The target is a ChsH2 C-terminal OB-fold domain-containing protein from Pseudomonadota.

Target sequence: MKMSETKATLLKAPFELSYKYKRSSGPIMSQVFEGLAKKKILGSKSKANKVYAPAAEYDPHTREALTELIEVGPGGIIESWSWVHQPSNHHLIQTPFAFALIKLDGADTAMLHMISDCEKSDLAIGNRVKAVWSETPTESIADIQHFILDI

Starting minibinder sequence: SLLDEFKDLIEEAASALDDSEEGLFEFQLMASNALRYFELMGVDEEDIEKAREIAYKALKERAN

Structure prediction before any mutation:
Amino acid sequence: MKMSETKATLLKAPFELSYKYKRSSGPIMSQVFEGLAKKKILGSKSKANKVYAPAAEYDPHTREALTELIEVGPGGIIESWSWVHQPSNHHLIQTPFAFALIKLDGADTAMLHMISDCEKSDLAIGNRVKAVWSETPTESIADIQHFILDI
Amino acid sequence: SLLDEFKDLIEEAASALDDSEEGLFEFQLMASNALRYFELMGVDEEDIEKAREIAYKALKERAN
Repeated sequence: MKMSETKATLLKAPFELSYKYKRSSGPIMSQVFEGLAKKKILGSKSKANKVYAPAAEYDPHTREALTELIEVGPGGIIESWSWVHQPSNHHLIQTPFAFALIKLDGADTAMLHMISDCEKSDLAIGNRVKAVWSETPTESIADIQHFILDI
Repeated sequence: SLLDEFKDLIEEAASALDDSEEGLFEFQLMASNALRYFELMGVDEEDIEKAREIAYKALKERAN
């Protein structure tokens, strides 16, 4: 992708499509969501052996559809975090928690989720976390209810 | 607020990724995951749109 005019156009279009068509999953994401309901986290693997979690539908270098899934996690490490002091209206969680970028075991990228049941002072880059699964699976990212520290 | 903490996290993530095509792709995947997560957490549509604009602005600033 060119880094000038084309880059700006492509960035806008993917965000609009992603938001408007979230529930219209491609073949990779459909399997990822089915896996989540079965307490399995799947990433997608490129021919260069890069493992994306969140999973990618295509290889950004070759533009070819990815087909190889690989199980990642359910543990991982904190790569970055921000503390939510006071959750706002309509949140499922009404207590303070961390938003975190979590690199799952076996993944080369990080995904956003929450870390709960912890104190702000317990959070550090590189600390381990593990997934806590929802008791009511919906075939979505919310099937991971949250992460907790795994020290 | 939730949007303020999201902004801090997303801007930090944007500053840490390289300016390659793959780095921008990874940021898009993470941002799309975050927006879907907000929807499932029950964040209303107005705030999800604000979150989308925050992520888009962070990407646009890297592209410039």

All structures and binding effects described here are computed, and none come from measurements.

Step 1. Binder Phe25, in helix 2, rests against target Tyr52, Ala56, Tyr58 and Pro60. How does F25I change binding?

Prediction: It erodes binding, and the starting design remains the current lead. The variant cannot be placed on the target with confidence, so its contacts are unknown. A branched aliphatic side chain may be a poor substitute for a flat ring among tyrosines and proline.

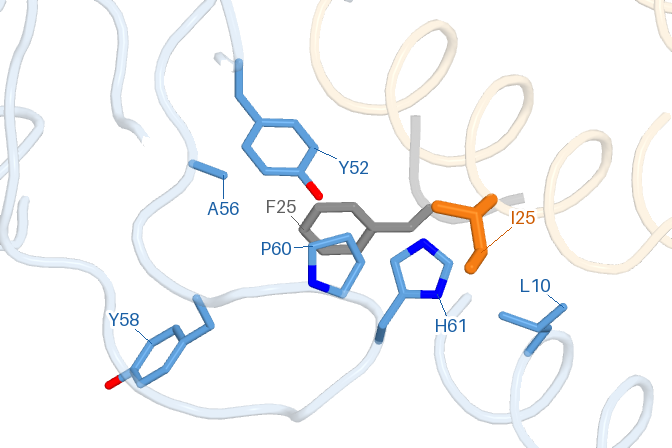
F25I near target Tyr52, Ala56, Tyr58 and Pro60, with the old side chain gray, the new one orange and target residues blue. These views use one predicted model apiece and draw its polar contacts as dashes; the discussion ignores those that don't recur across predictions.

Step 2. Binder Arg36, in helix 2, touches target Lys22 and Phe33, while Ala63, in helix 3, has no lasting contact. Do R36E and A63L together increase binding, decrease it or leave it unchanged?

Prediction: Greatly increased, and both swaps enter the current lead. Glu36 meets target Ile141, Leu63 still has no lasting contact, and binder Leu29 gains target Pro54 and Ala55. Replacing a positive charge near target Lys22 and Arg23 may relieve repulsion, though neither swap is tested alone.

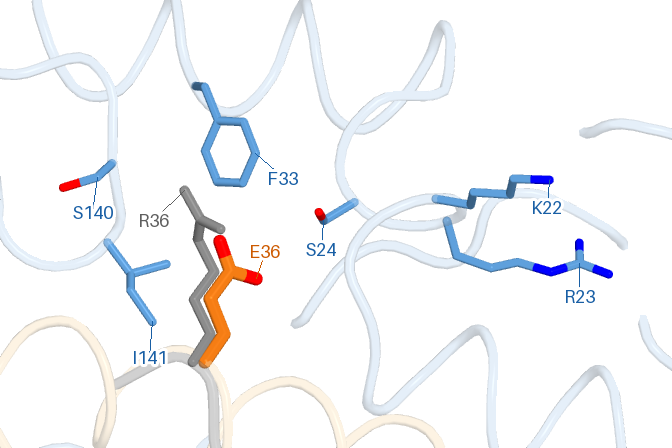
R36E with target Lys22, Arg23, Phe33 and Ile141.

Step 3. In binder helix 3, Arg52 touches target Tyr19 and Leu59 makes no regular contact. Is the variant with R52Y and L59K a stronger or weaker binder than the current lead?

Prediction: Weaker, so neither is kept. Tyr52 retains target Tyr19 and Lys59 finds no partner. The binder shifts, and its Leu2 and Glu5 lose contacts with target Phe99, Ser82 and Trp83. The local contacts do not explain that movement.

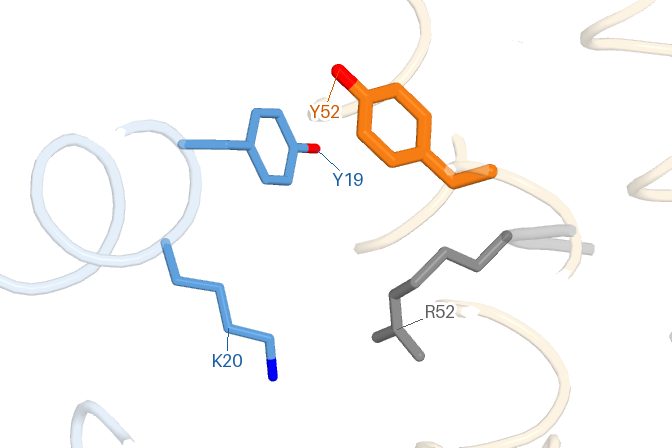
R52Y with target Tyr19 and Lys20.

Step 4. Imagine the current lead with only F25N, replacing the ring that lies against target Tyr52, Ala56, Tyr58 and Pro60. How would its affinity compare?

Prediction: Much lower, and Phe25 stays. Asn25 touches target Pro60 and hydrogen-bonds to its backbone but loses the rest of the patch. As with isoleucine, the missing aromatic surface is the likely cost.

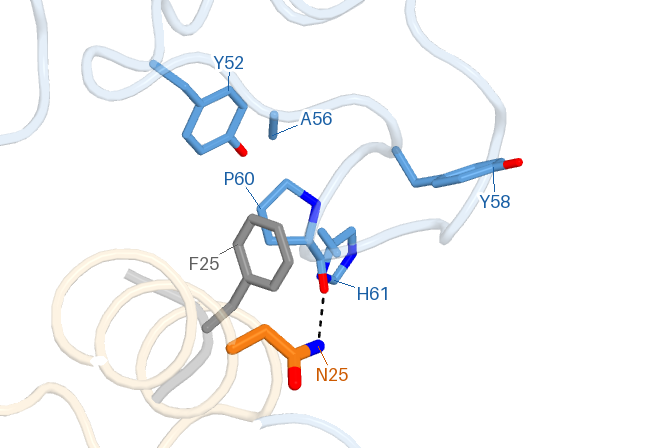
F25N with target Tyr52, Ala56, Tyr58 and Pro60.

Step 5. Binder Val43, in the loop after helix 2, just grazes target His90. What does V43A do to recognition of the target?

Prediction: Recognition suffers, so Val43 stays. Ala43 has no lasting contact, binder Phe6 loses target Leu112, and binder Leu29 loses target Pro54 and Ala55. So faint an original contact hardly explains this; valine may help hold the binder's helices in position.

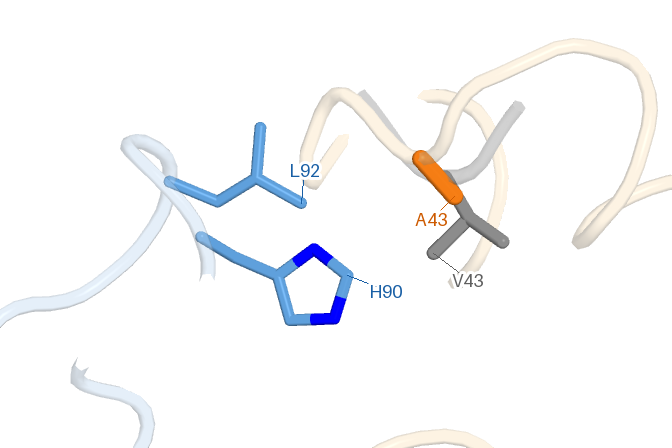
V43A with target His90 and Leu92.

Step 6. Binder Gln28, in helix 2, has no consistent partner in the current lead. How does Q28Y change binding?

Prediction: It leaves binding about as is, and is not adopted. Tyr28 reaches target Leu11, Pro14 and Phe15. However, binder Leu29 loses target Pro54 and Ala55, and binder Leu40 loses target Ser140, which may cancel the gain.

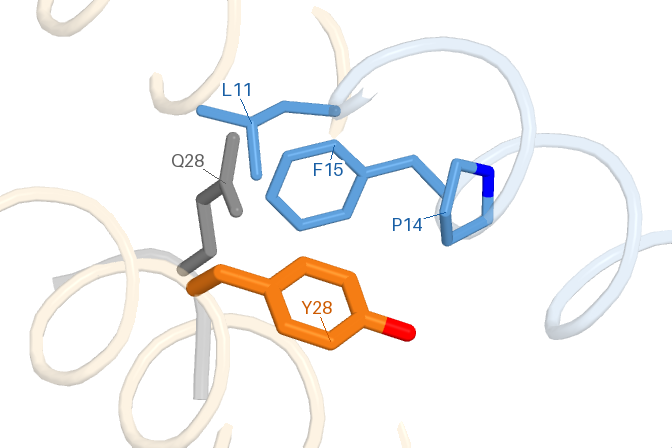
Q28Y with target Leu11, Pro14 and Phe15.

Step 7. Binder Ile10, in helix 1, makes no sustained contact with the target. Is binding increased, decreased or unchanged by I10M?

Prediction: Increased, and Met10 joins the current lead. It only brushes target Leu112, while binder Glu21 gains target Leu10. Flexible methionine may fit better at the edge of the binder's core, but these contacts explain little.

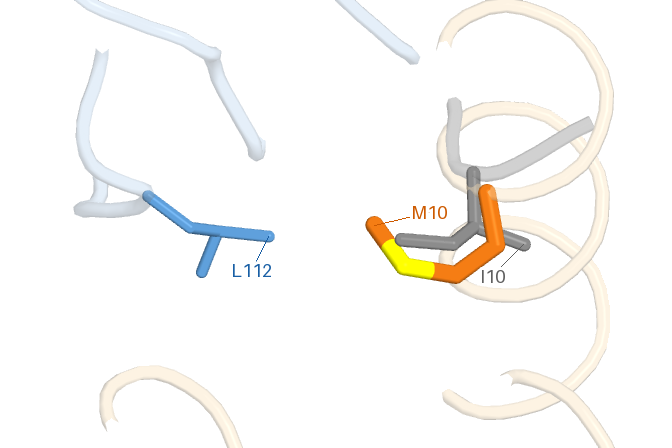
I10M with target Leu112.

Step 8. In binder helix 2, Leu29 nestles against target Tyr52, Pro54, Ala55 and Ala56, and Glu36 now touches target Lys22. Do L29E and E36D make a stronger or weaker binder?

Prediction: Far weaker, and both are dropped. Glu29 keeps only target Ala56, while Asp36 forms a salt bridge with target Arg23. Putting a carboxylate on a largely nonpolar patch probably costs more than the bridge returns, although the swaps are not separated.

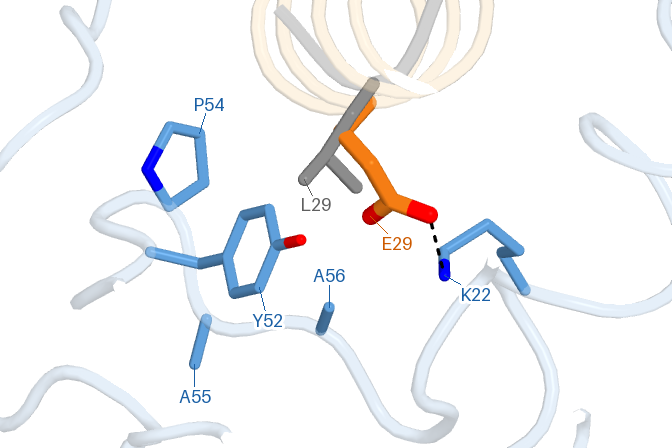
L29E with target Tyr52, Pro54, Ala55 and Ala56.

Step 9. Binder Phe25 still covers target Tyr52, Ala56, Tyr58 and Pro60. Binder Gln28 now touches target Leu11, Pro14 and Phe15 and hydrogen-bonds to the Leu11 backbone. How would affinity compare with F25D and Q28K?

Prediction: Lower than the current lead, which stands. Asp25 touches target Pro60, hydrogen-bonds to His61 and forms a salt bridge with Arg63, but leaves both tyrosines. Lys28 keeps only target Pro14. Polar links again seem not to replace the ring, though Lys28 may share the blame.

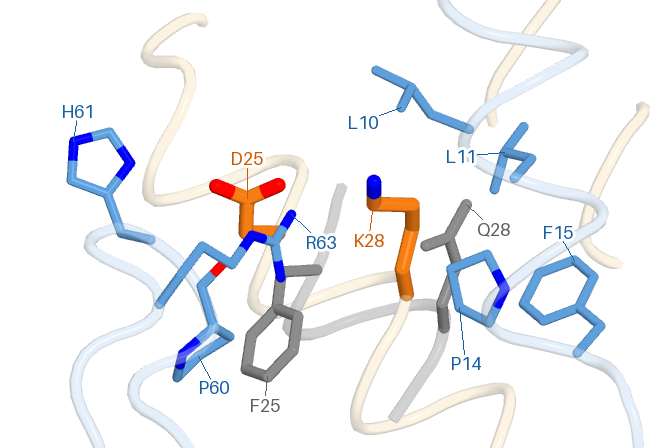
Q28K and F25D with target Leu11, Pro14, Phe15, Pro60, His61 and Arg63.

Step 10. Binder Tyr37, in helix 2, lies against target Leu112, His113 and Ile141 and hydrogen-bonds to His113. How does Y37R affect recognition?

Prediction: Recognition suffers badly, so the swap is discarded. Arg37 keeps target His113 and hydrogen-bonds to the backbones of Ile141 and Ile144, but gives up nonpolar contact with Leu112 and Ile141. A charge is probably costly in such hydrophobic surroundings.

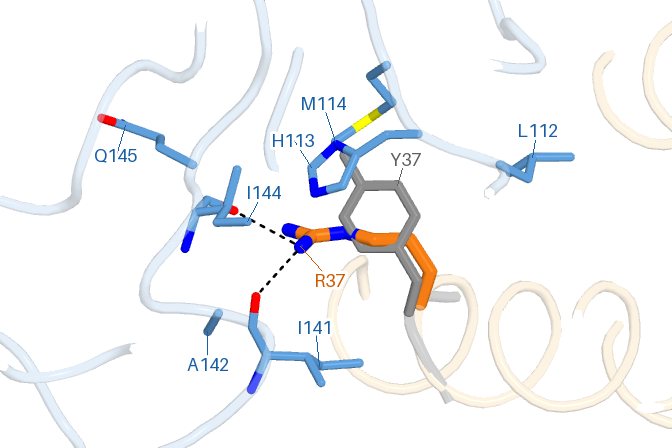
Y37R with target Leu112, His113, Ile141 and Ile144.

Step 11. Binder Tyr37 thus remains against target Leu112, His113 and Ile141. How does Y37L change binding?

Prediction: It boosts binding, and Leu37 is carried forward. Leucine touches the same target residues without the hydrogen bond to His113. Together with the arginine result, this suggests that nonpolar fit matters more here than hydrogen bonding.

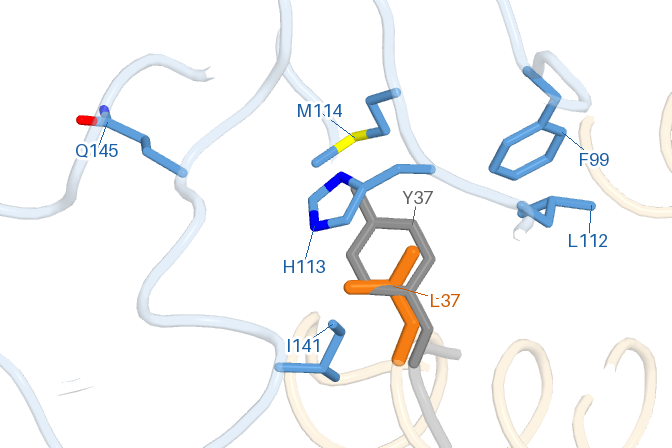
Y37L with target Phe99, Leu112, His113 and Ile141.

Step 12. Binder Leu37 contacts target Leu112, His113 and Ile141, and binder Arg52 now contacts target Leu17 and Ser18. Do L37I and R52K increase binding, decrease it or leave it unchanged?

Prediction: Sharply decreased, and neither is retained. Ile37 loses target Leu112, Lys52 only skims target Tyr19, and the binder moves. Isoleucine branches next to the backbone and may fit this helical site poorly, but either swap could be responsible.

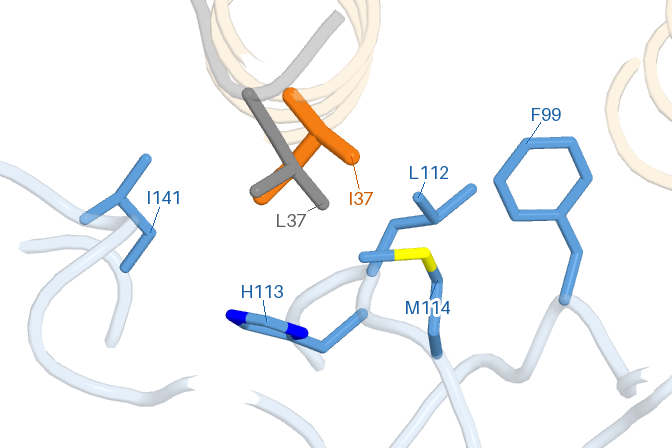
L37I with target Leu112, His113 and Ile141.

Step 13. In binder helix 2, Glu21 forms a salt bridge with target Arg63, and Leu29 sits on target Tyr52, Pro54, Ala55 and Ala56. Is the variant with E21M and L29W stronger or weaker?

Prediction: Much weaker, leaving the current lead in place. No reliable bound arrangement emerges. Tryptophan may be too bulky for the leucine's site, and methionine cannot form the salt bridge, but there are no trustworthy contacts to distinguish these explanations.

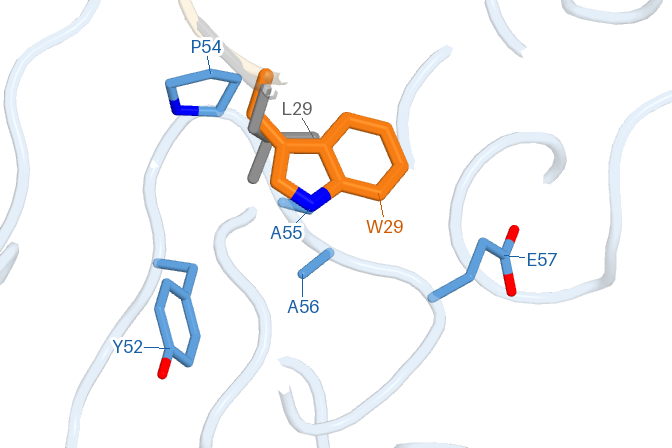
L29W with target Tyr52, Pro54, Ala55 and Ala56.

Step 14. Binder Leu2, in helix 1, touches target Phe99, and Leu40, in helix 2, touches target Ser140 and Ala142. Imagine adding L2Y and L40S. How would affinity compare?

Prediction: Higher, and both enter the current lead. Tyr2 spans target Val84, Asn89, Leu92 and Phe99 and hydrogen-bonds to Asn89. Ser40 hydrogen-bonds to the backbone of target Ala142. The ring's wider reach and serine's polar fit may both help, so neither gets sole credit.

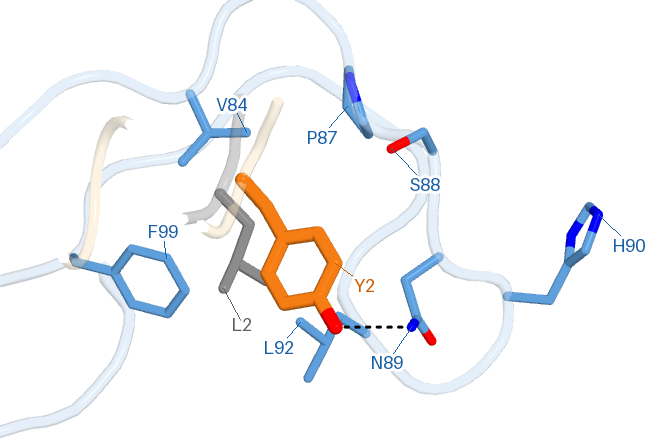
L2Y with target Val84, Asn89, Leu92 and Phe99.

Step 15. Binder Ala13, in helix 1, lightly meets target Leu101, and Phe38, in helix 2, leans on target Phe99. What do A13L and F38Y do to recognition?

Prediction: Recognition suffers greatly, and both are rejected. Leu13 presses on target Leu101 and Tyr38 keeps target Phe99, but the binder shifts and its Tyr2 loses target Val84 and Asn89. Extra bulk at either position may crowd a close-fitting surface.

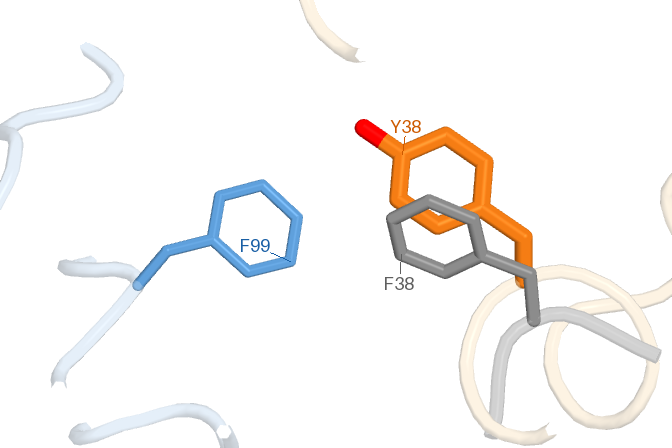
F38Y with target Phe99.

Step 16. Binder Tyr56, in helix 3, rests on target Phe15. How does Y56A change binding?

Prediction: Binding stays roughly the same, and the current lead keeps tyrosine. Ala56 loses target Phe15 and only grazes Leu17, while binder Gln28 gains target Leu17. The ring's contact appears dispensable.

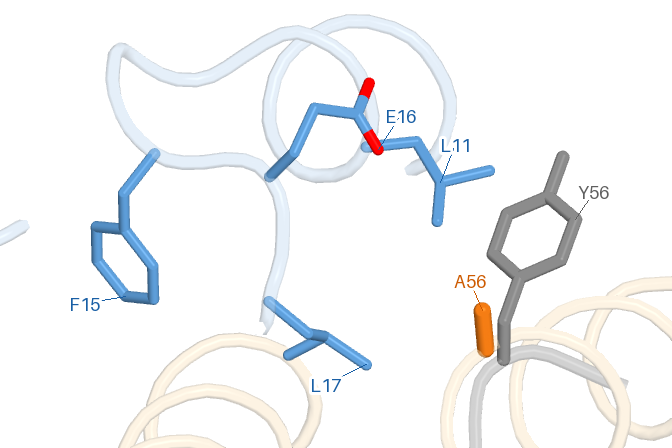
Y56A with target Phe15 and Leu17.

Step 17. Binder Tyr2 contacts target Val84, Leu92 and Phe99 and hydrogen-bonds to Asn89. Binder Asp19, in the loop before helix 2, brushes target Met3 and Lys7. Is binding increased, decreased or unchanged by Y2F and D19P?

Prediction: Essentially unchanged, and neither is adopted. Phe2 still touches target Asn89, Leu92 and Phe99, and its backbone hydrogen-bonds to Ser88. Pro19 has no lasting contact. The tyrosine hydroxyl seems optional, unless the swaps offset each other.

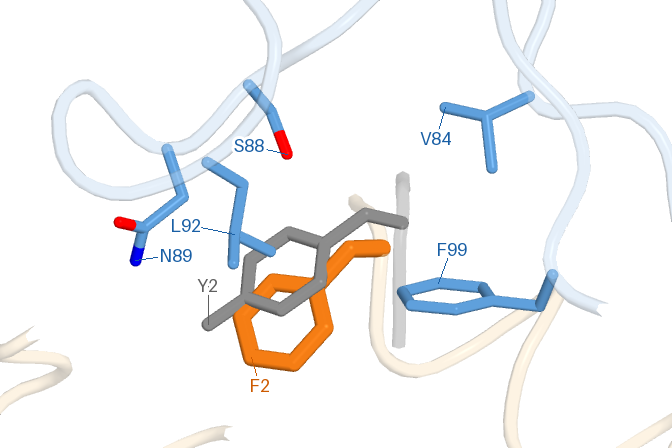
Y2F with target Val84, Ser88, Asn89, Leu92 and Phe99.

Step 18. Binder Glu21 now touches target Thr6, and Ala55, in helix 3, touches target Phe15. Do E21Y and A55W make a stronger or weaker binder?

Prediction: Far weaker, so both are left out. The binder relocates, putting Tyr21 against target Leu92, Met114, Ala142 and Gln145, while Trp55 has no regular contact. Binder Glu5 loses target Ser82 and Trp83. One or both large rings may be incompatible with the earlier arrangement.

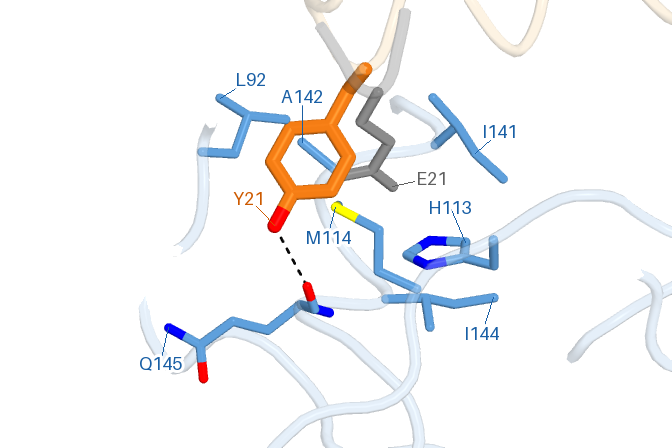
E21Y with target Leu92, Met114, Ala142 and Gln145, the old binder laid onto the new pose.

The best design overall comes from step 14 and carries L2Y, I10M, R36E, Y37L, L40S and A63L. It is predicted to bind far better than the start, with a confidently modelled interface.

Final sequence: SYLDEFKDLMEEAASALDDSEEGLFEFQLMASNALELFESMGVDEEDIEKAREIAYKALKERLN

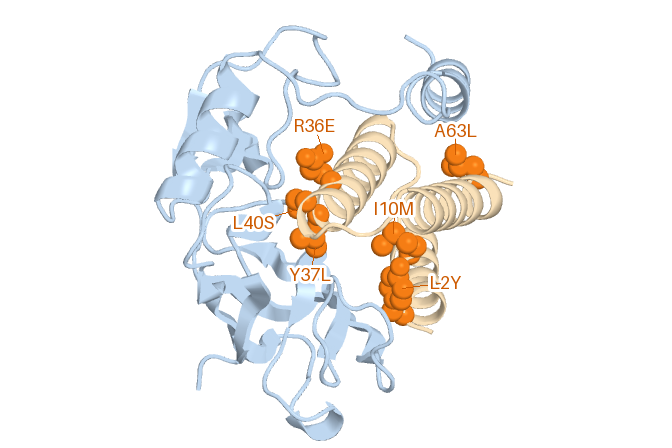
The final complex, with the target pale blue, the binder pale orange and side chains that differ from the start as orange spheres.

The predictions favor a binder whose helix 2 lays well-fitted nonpolar side chains on the target: Phe25 on target Tyr52, Ala56, Tyr58 and Pro60, Leu29 on target Tyr52 and Pro54 to Ala56, and Leu37 on target His113 and Ile141. Binder Phe6, Leu9 and Phe38 cover the hydrophobic surface around target Phe99. Binder Glu5 hydrogen-bonds to target Ser82, and binder Glu22 and Glu26 pair with target Lys50, though these acids are never varied.

The predictions also favor methionine at binder position 10 and valine at 43. From paired swaps, they more tentatively favor an aromatic ring at 2, glutamate at 36, serine at 40 and leucine at 63, which in the final model meets target Lys7 and Leu11. Binder positions 28 and 56 look more tolerant.

They argue against removing the ring at binder position 25 or placing arginine at 37. With less certainty, they also disfavor charge or great bulk at 29, isoleucine at 37, replacing Arg52, and larger side chains at 13, 21, 38 and 55. A new hydrogen bond or salt bridge is not expected to make up for lost nonpolar contact at the center of this interface.